An arginine juts from a helix of this bacterial HEPN domain-containing protein, offering a binder both a positively charged tip and a long stem to lean against. Lysines, serines and tyrosines fill out the surrounding site.

The target: MQAEMLELAKYRIGKAKECLADAIDAFEENRLSNSINRSYYAMFHATRALLAPESFDSKKHSSILGYFNQHYIASKKIDACYYQMIANAFRVRNKTDYDDFYIVSKAEAQQQLDNAQAFVGFIDDFIADMRYYK

The starting design, a 93-residue minibinder: DIWDEIYRVIESNLSEEDKAVLRRDLGREDEEFPPLSAEQQRVIDRNRERVQAAVFDILRREGVEEEFKDILSSKDIMAAVTLEAVEYIERLQ

Predicted starting complex, target first:
């Protein structure tokens, strides 16, 4: 892995952890839409960190999710439950940002936060294991 | 690759006009990407049943329906996969 890709991966994991902290803070203050938004972006930035060693990036959410699918889920390197987490979070985030009548429940915000915590932790460990064995 | 087959069958079940709507947009963001537009959401909704049926025909043919049915029965997952399919095929071209 090129040194610049390693620095980029570290930056994106840091960004993911900042988003996760923001999601926790928003949830504790009952700002549920903000918590959902930050939970999604925690997972999104963690995925972008995973893709840095592959020199893949895009501004399109669907391109990021599709690359993750093709290179990690389809190959069985990562369990499909993590794809379920981020794909569901993407859609829930769209509903909260776009549907004026969508009511955010505390239970749904908690589920997205729990998923984001598990996802970021898993990806962080997965990236660390890749570097360790190389 | 089953995901390659899934993406190809989804793309083949969308009109060129609908694919153009789904490709549009996303553009720039300083840090974060914009959500789907209302028009994009409508395209996804009106195609959902036909696209899903075509995907499940592939899964049955390949003998993997049980592995995928829980994930691909979700409307939200199917919407994400539909967007991924349009981007996947565009990149191949």
């Amino acid at each position: 892995m090129q040194a610049e890709m390693l620095e980029l991966a570290k930056y994106r994991i840091g960004k993911a952890k900042e988003c996760l902290a923001d999601a926790i803070d928003a949830f504790e203050e009952n700002r549920l839409s903000n918590s959902i938004n930050r939970s999604y972006y925690a997972m999104f930035h963690a995925t972008r960190a995973l893709l840095a060693p592959e020199s893949f990036d895009s501004k399109k959410h669907s391109s990021i999710l599709g690359y993750f699918n093709q290179h990690y889920i389809a190959s069985k390197k990562i369990d499909a439950c993590y794809y379920q987490m981020i794909a569901n979070a993407f859609r829930v985030r769209n509903k909260t940002d776009y549907d004026d009548f969508y009511i955010v429940s505390k239970a749904e915000a908690q589920q997205q936060l729990d998923n984001a915590q598990a996802f970021v932790g898993f990806i962080d460990d997965f990236i660390a294991d890749m570097r360790y064995y190389k | 690759d089953i995901w390659d087959e899934i993406y190809r069958v989804i793309e083949s079940n969308l009109s060129e006009e609908d694919k153009a709507v789904l490709r549009r947009d996303l553009g720039r963001e300083d840090e974060e990407f914009p959500p789907l537009s209302a028009e994009q959401q409508r395209v996804i909704d009106r195609n959902r049943e036909r696209v899903q049926a075509a995907v499940f025909d592939i899964l049955r043919r390949e003998g993997v329906e049980e592995e995928f049915k829980d994930i691909l029965s979700s409307k939200d997952i199917m919407a994400a996969v539909t967007l991924e399919a349009v981007e996947y095929i565009e990149r191949l071209q």

Nothing here is measured: every structure and every effect on binding is a prediction. All edits are to the binder, and each variant is compared with the baseline, the best design so far.

Q: What's the likely effect of Y7V with I71W?

A: Likely a loss in binding. In the baseline, Y7 hydrogen-bonds to target N69 and rests against Q70, while I71 meets target Q84. Valine cannot make that bond and tryptophan may be too bulky, but the variant has no reliable pose to check.

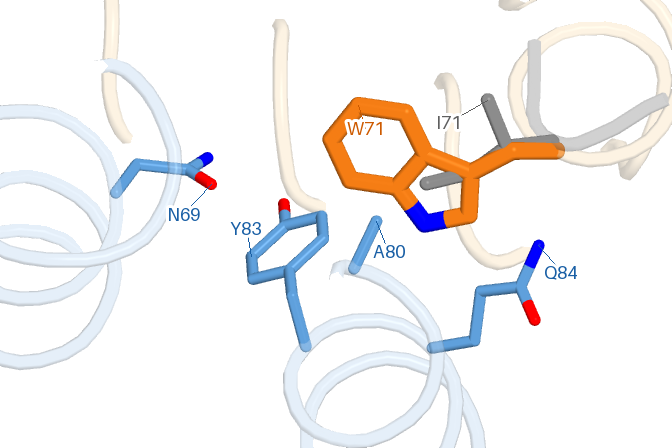
I71W near target Y83 and Q84, with the old side chain gray, the new one orange and target residues blue. These views use one predicted model apiece and draw its polar contacts as dashes; only those that persist from model to model count as bonds in the text.

Q: Do L26D, I71V, D76E and E84R leave binding increased, decreased or unchanged?

A: Decreased, in the prediction. D76 normally pairs with target R91 and K95, and E84 hydrogen-bonds to target Y83. Reversing the charge at the closely surrounded position 84 is a plausible cause, though no dependable structure emerges.

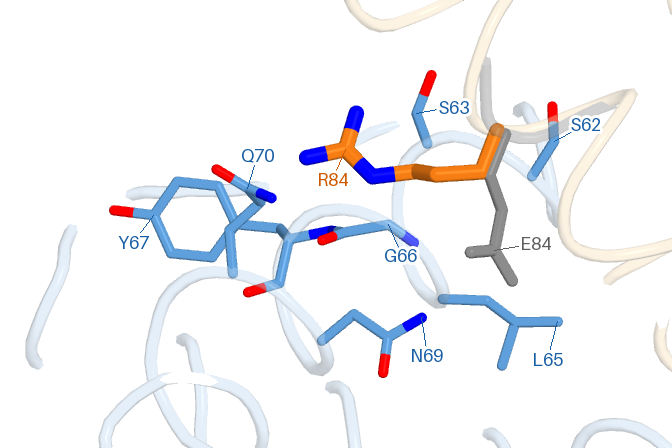
E84R among target S62, L65, G66 and N69.

Q: So if I introduce F33M, P34L, L83H and E87Q, does binding go down?

A: Yes, it is predicted to drop. The edits remove a ring lying against target F44, K59 and H61, put a polar group beside target F90, and neutralize the partner of target K60. Any could matter, and the new placement is uncertain.

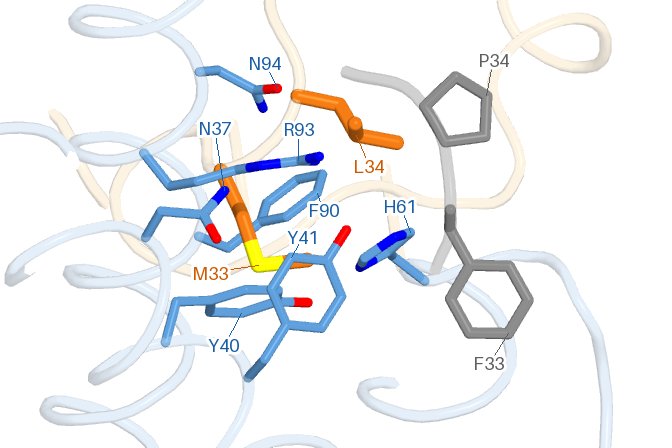
F33M and P34L near target Y41, H61 and R93.

Q: True or false: relative to the baseline, A80Y with L83Y would favor binding.

A: False; it is expected to disfavor binding. Both sit on the binder's fifth helix, where A80 grazes target A87 and R91 and L83 touches target F90. The variant finds no convincing fit, perhaps because tyrosines crowd this face.

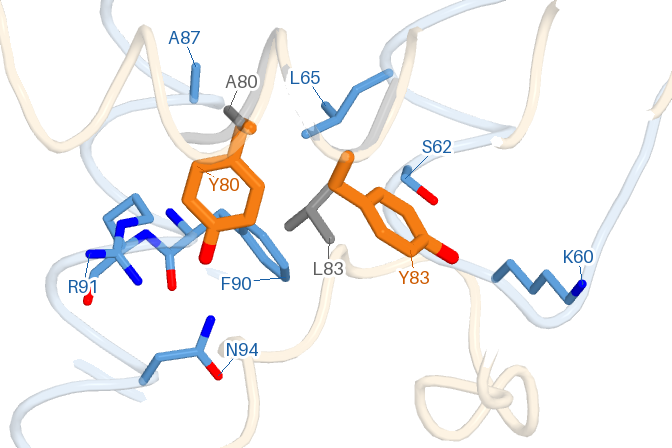
A80Y and L83Y facing target A87, F90 and R91.

Q: What's the likely effect of L26V with K75P?

A: Likely a gain, and this becomes the baseline. Neither loop position 26 nor fifth-helix position 75 holds a lasting contact before or after, so the contacts don't explain it. Proline might steady the binder's local shape.

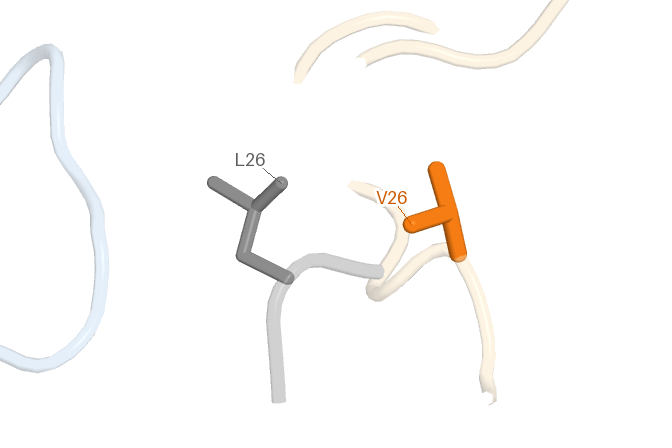
L26V, with no target residue close enough to draw.

Q: How would you classify binding after D4Y, Y7H, E29W and F33N: increased, decreased or unchanged?

A: Sharply decreased, by prediction. D4 and E29 only skim the target, but Y7 bonds to target N69 and F33 nestles against target F44 and H61. Losing those side chains may be the greater cost, though the resulting pose is unresolved.

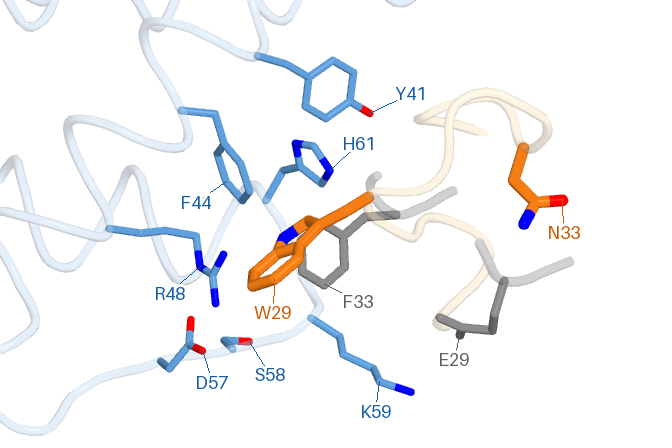
E29W and F33N near target Y41, F44, K59 and H61.

Q: If I introduce G27D, F68Y, A80V and E87D, does binding go down?

A: No, predicted binding goes up, and all four edits carry forward. V80 now presses on target A87 and R91, which alanine hardly reached. D87 keeps the salt bridge to target K60 and the bond to S63, adding hydrogen bonds to S62 and the S63 backbone. A modest filler and a shorter acid seem to suit the site, though neither is tested alone. D27 and Y68 make no stable contact here.

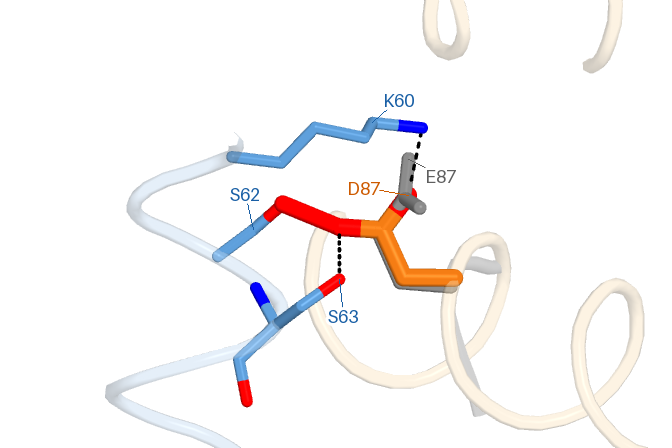
E87D beside target K60, S62 and S63.

Q: True or false: D27M with D76S would favor binding.

A: False; predicted binding falls steeply. D27 has no regular partner in this baseline, whereas D76 forms salt bridges with target R91 and K95. Neutral serine cannot replace them, which probably explains why no trustworthy pose appears.

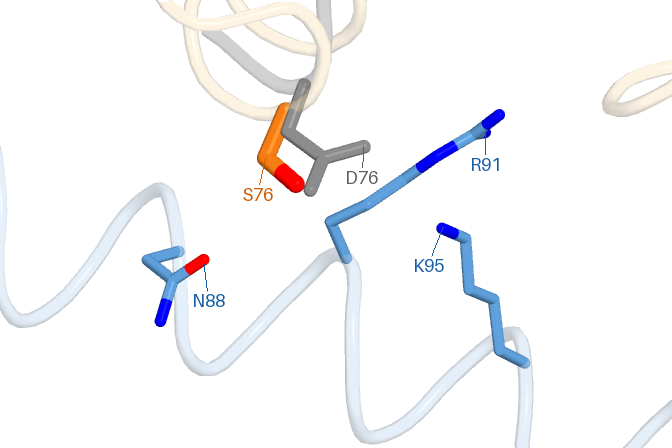
D76S beside target N88, R91 and K95.

Q: What should we expect from Q41D with I77M?

A: Likely a gain in binding, so both edits stay. On the third helix, D41 turns a hydrogen bond with target R91 into a salt bridge. On the fifth, flexible M77 settles against target Y83, Q84 and A87, which isoleucine only brushed. Either could supply the benefit.

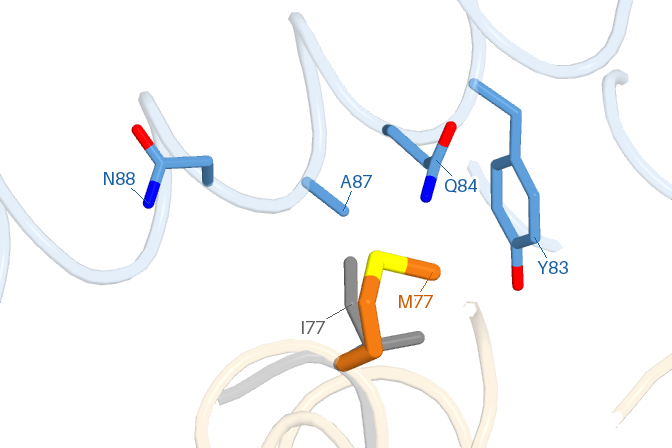
I77M near target Y83, Q84, A87 and N88.

Q: Is binding increased, decreased or unchanged by D25A with A38P?

A: Decreased, as computed. Loop position 25 stays at the fringe of target K60, and P38 gains packing against target Y98. Elsewhere, binder L36 leaves target F90 and D76 loses a hydrogen bond to target N88, which may outweigh the additions.

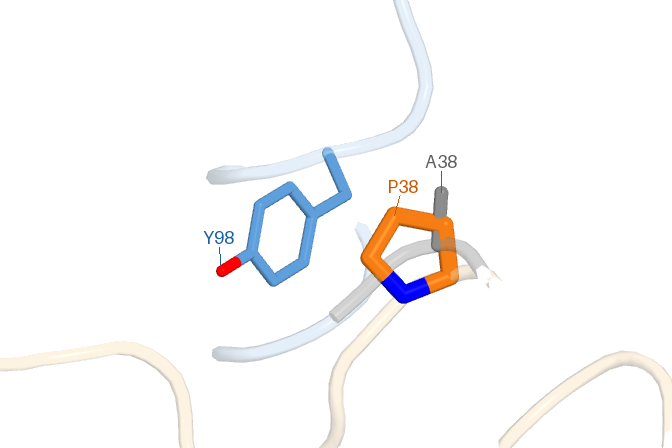
A38P beside target Y98.

Q: So if I introduce D41T and E84R, does binding go down?

A: Yes, it is predicted to plunge. Threonine gives up the charge pairing with target R91, and arginine replaces an acid fitted against target L65, G66 and Y83. With no credible pose, the two effects cannot be separated.

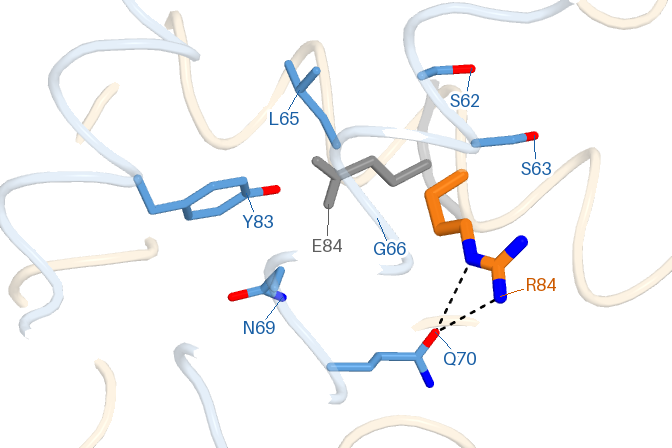
E84R among target L65, G66, N69 and Y83.

Q: True or false: F33G with F56L would improve on the baseline.

A: False; modelled binding weakens. Glycine keeps a backbone hydrogen bond to target R93 but loses those to Y41 and H61, along with all of the ring's packing. Binder position 56 has no lasting contact either way, making the missing ring the likelier cause.

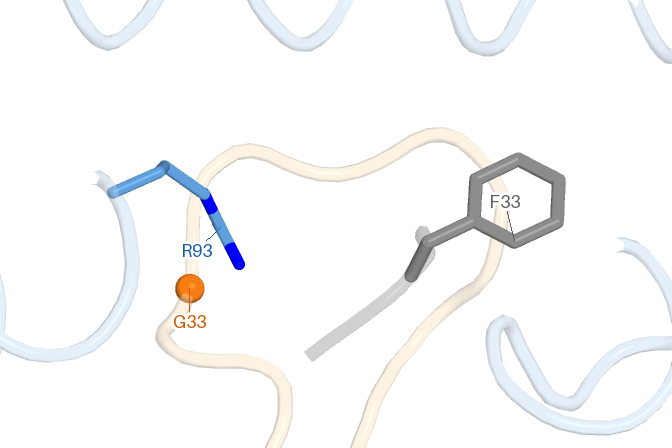
F33G near target R93.

Q: What's the likely effect of D41L, I71L, D76P and E84D?

A: Likely a large loss in binding. Both acids that pair with target R91 disappear, proline may distort the fifth helix, and a shorter acid at 84 may miss target Y83. These are inferences, since the variant cannot be placed with confidence.

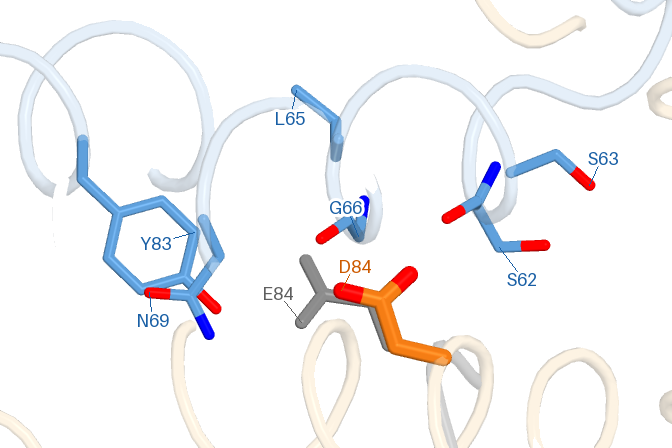
E84D near target L65, G66 and Y83.

Q: Classify W3M with S37I: is binding increased, decreased or unchanged?

A: Increased, in the prediction, giving a new baseline. On the first helix, M3 keeps target A74 and trades N69 for Q70. I37 lays a hydrophobic side chain against target Y98, where serine had no hold. The whole binder also shifts, bringing D27 against target H61 and moving Y7's hydrogen bond to the backbone of target G66, so the benefit may be spread out.

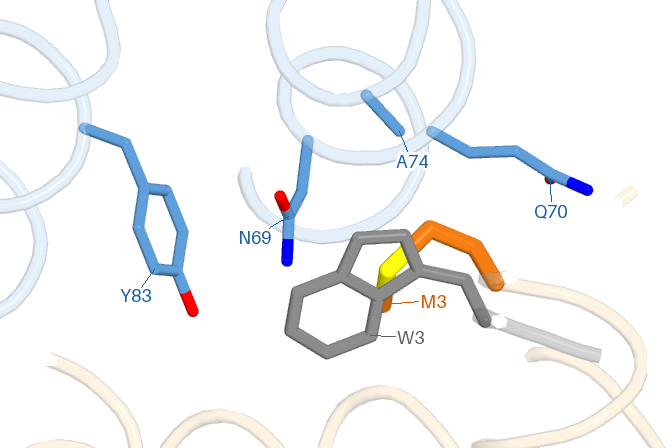
W3M near target N69, Q70 and A74.

Q: If I introduce Y7T, R28Y, P34I and D87Q, does binding go down?

A: Yes, it is expected to drop. In another shifted pose, Y28 reaches target H61, F90 and R93, and I34 meets target D97 and Y98. But T7 loses the bond to target G66, and Q87 gives up target K60 and S63. The added packing apparently cannot repay those polar losses.

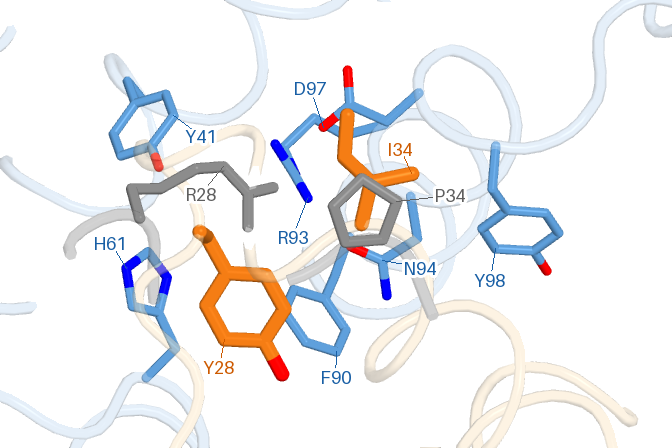
R28Y and P34I near target H61, F90, R93 and Y98.

Q: True or false: V81Y with D87W would favor binding.

A: False; it is predicted to disfavor binding strongly. V81 already touches target Y83, so a ring may not fit. Tryptophan cannot reproduce D87's network with target K60, S62 and S63. No well-defined complex results.

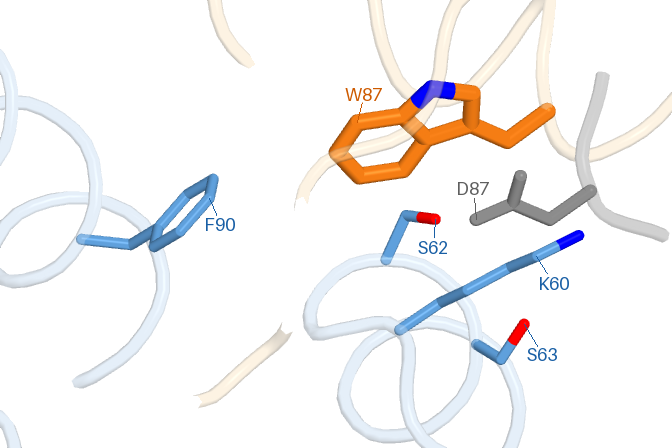
D87W beside target K60, S62, S63 and F90.

Q: What's the likely effect of D27L with E29R?

A: Likely a loss in binding. In this baseline, loop residue D27 forms a salt bridge with target R93. Leucine preserves its contact with target H61 but not that pairing. R29 finds no partner, and its positive charge may be unwelcome near so basic a surface.

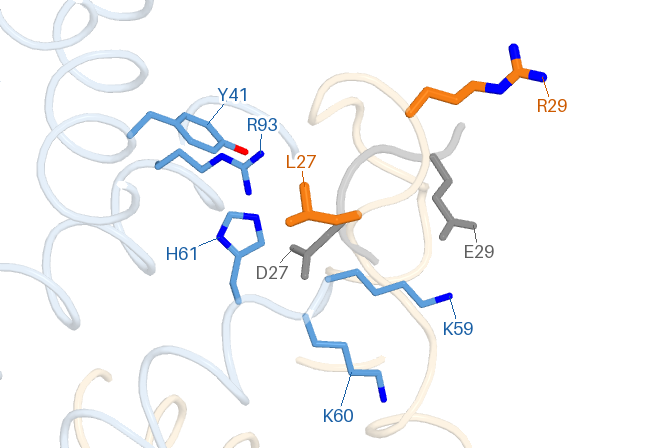
D27L and E29R near target K59, H61 and R93.

Q: Do D76L and R91H leave binding increased, decreased or unchanged?

A: Greatly decreased, by prediction. L76 still lies against target R91, but the salt bridges to it and K95 vanish. The binder's own R91 touches target F56 and bonds to target S63, and histidine does neither. Both losses may contribute.

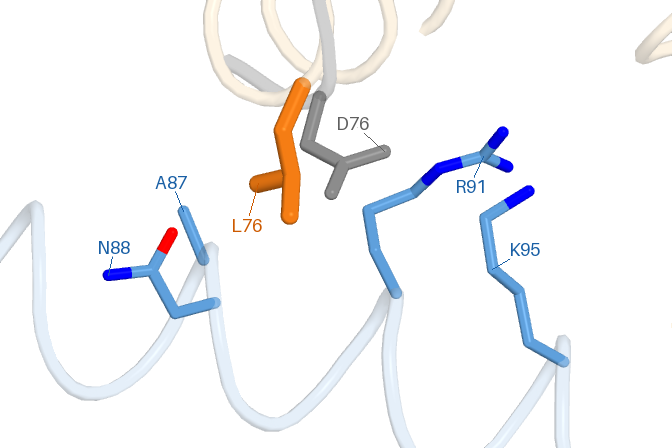
D76L beside target N88, R91 and K95.

The best design overall is the variant that adds W3M and S37I to L26V, K75P, G27D, F68Y, A80V, E87D, Q41D and I77M. It is predicted to bind far better than the start, with a confidently modelled interface.

Its sequence: DIMDEIYRVIESNLSEEDKAVLRRDVDREDEEFPPLIAEQDRVIDRNRERVQAAVFDILRREGVEEEYKDILSSPDMMAVVTLEAVDYIERLQ

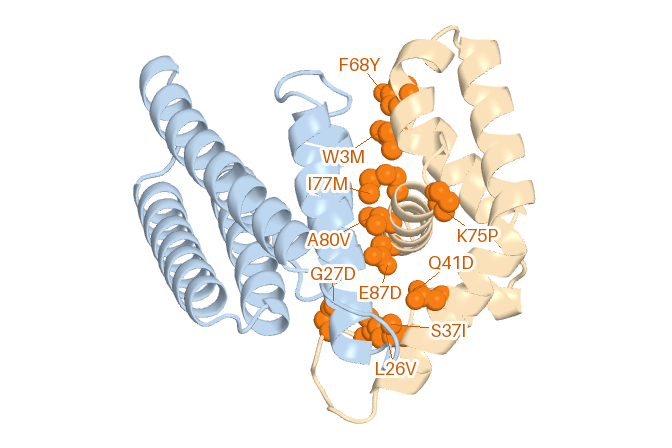
The final complex, with the target pale blue, the binder pale orange and side chains that differ from the start as orange spheres.

So what does this target want? The predictions favor acids placed against its basic residues: binder D76 at target R91 and K95, D41 at target R91, D27 at target R93, and the short D87 at target K60 and the neighboring serines. They also favor keeping E84, which hydrogen-bonds to target N69 and Y83.

The fifth helix carries much of the interface, and its nonpolar contacts seem best made by moderate side chains: M77 and V80 against target A87, and V81 against target Y83. Around it, the favored design has I37 on target Y98, I71 on target Q84, and hydrogen bonds from Y7 and the binder's R91.

Because edits always come in groups, these preferences are inferred. Still, the predictions argue against neutralizing or reversing the interface acids, forcing large rings into positions 80, 81 or 87, and trading a salt bridge for extra packing.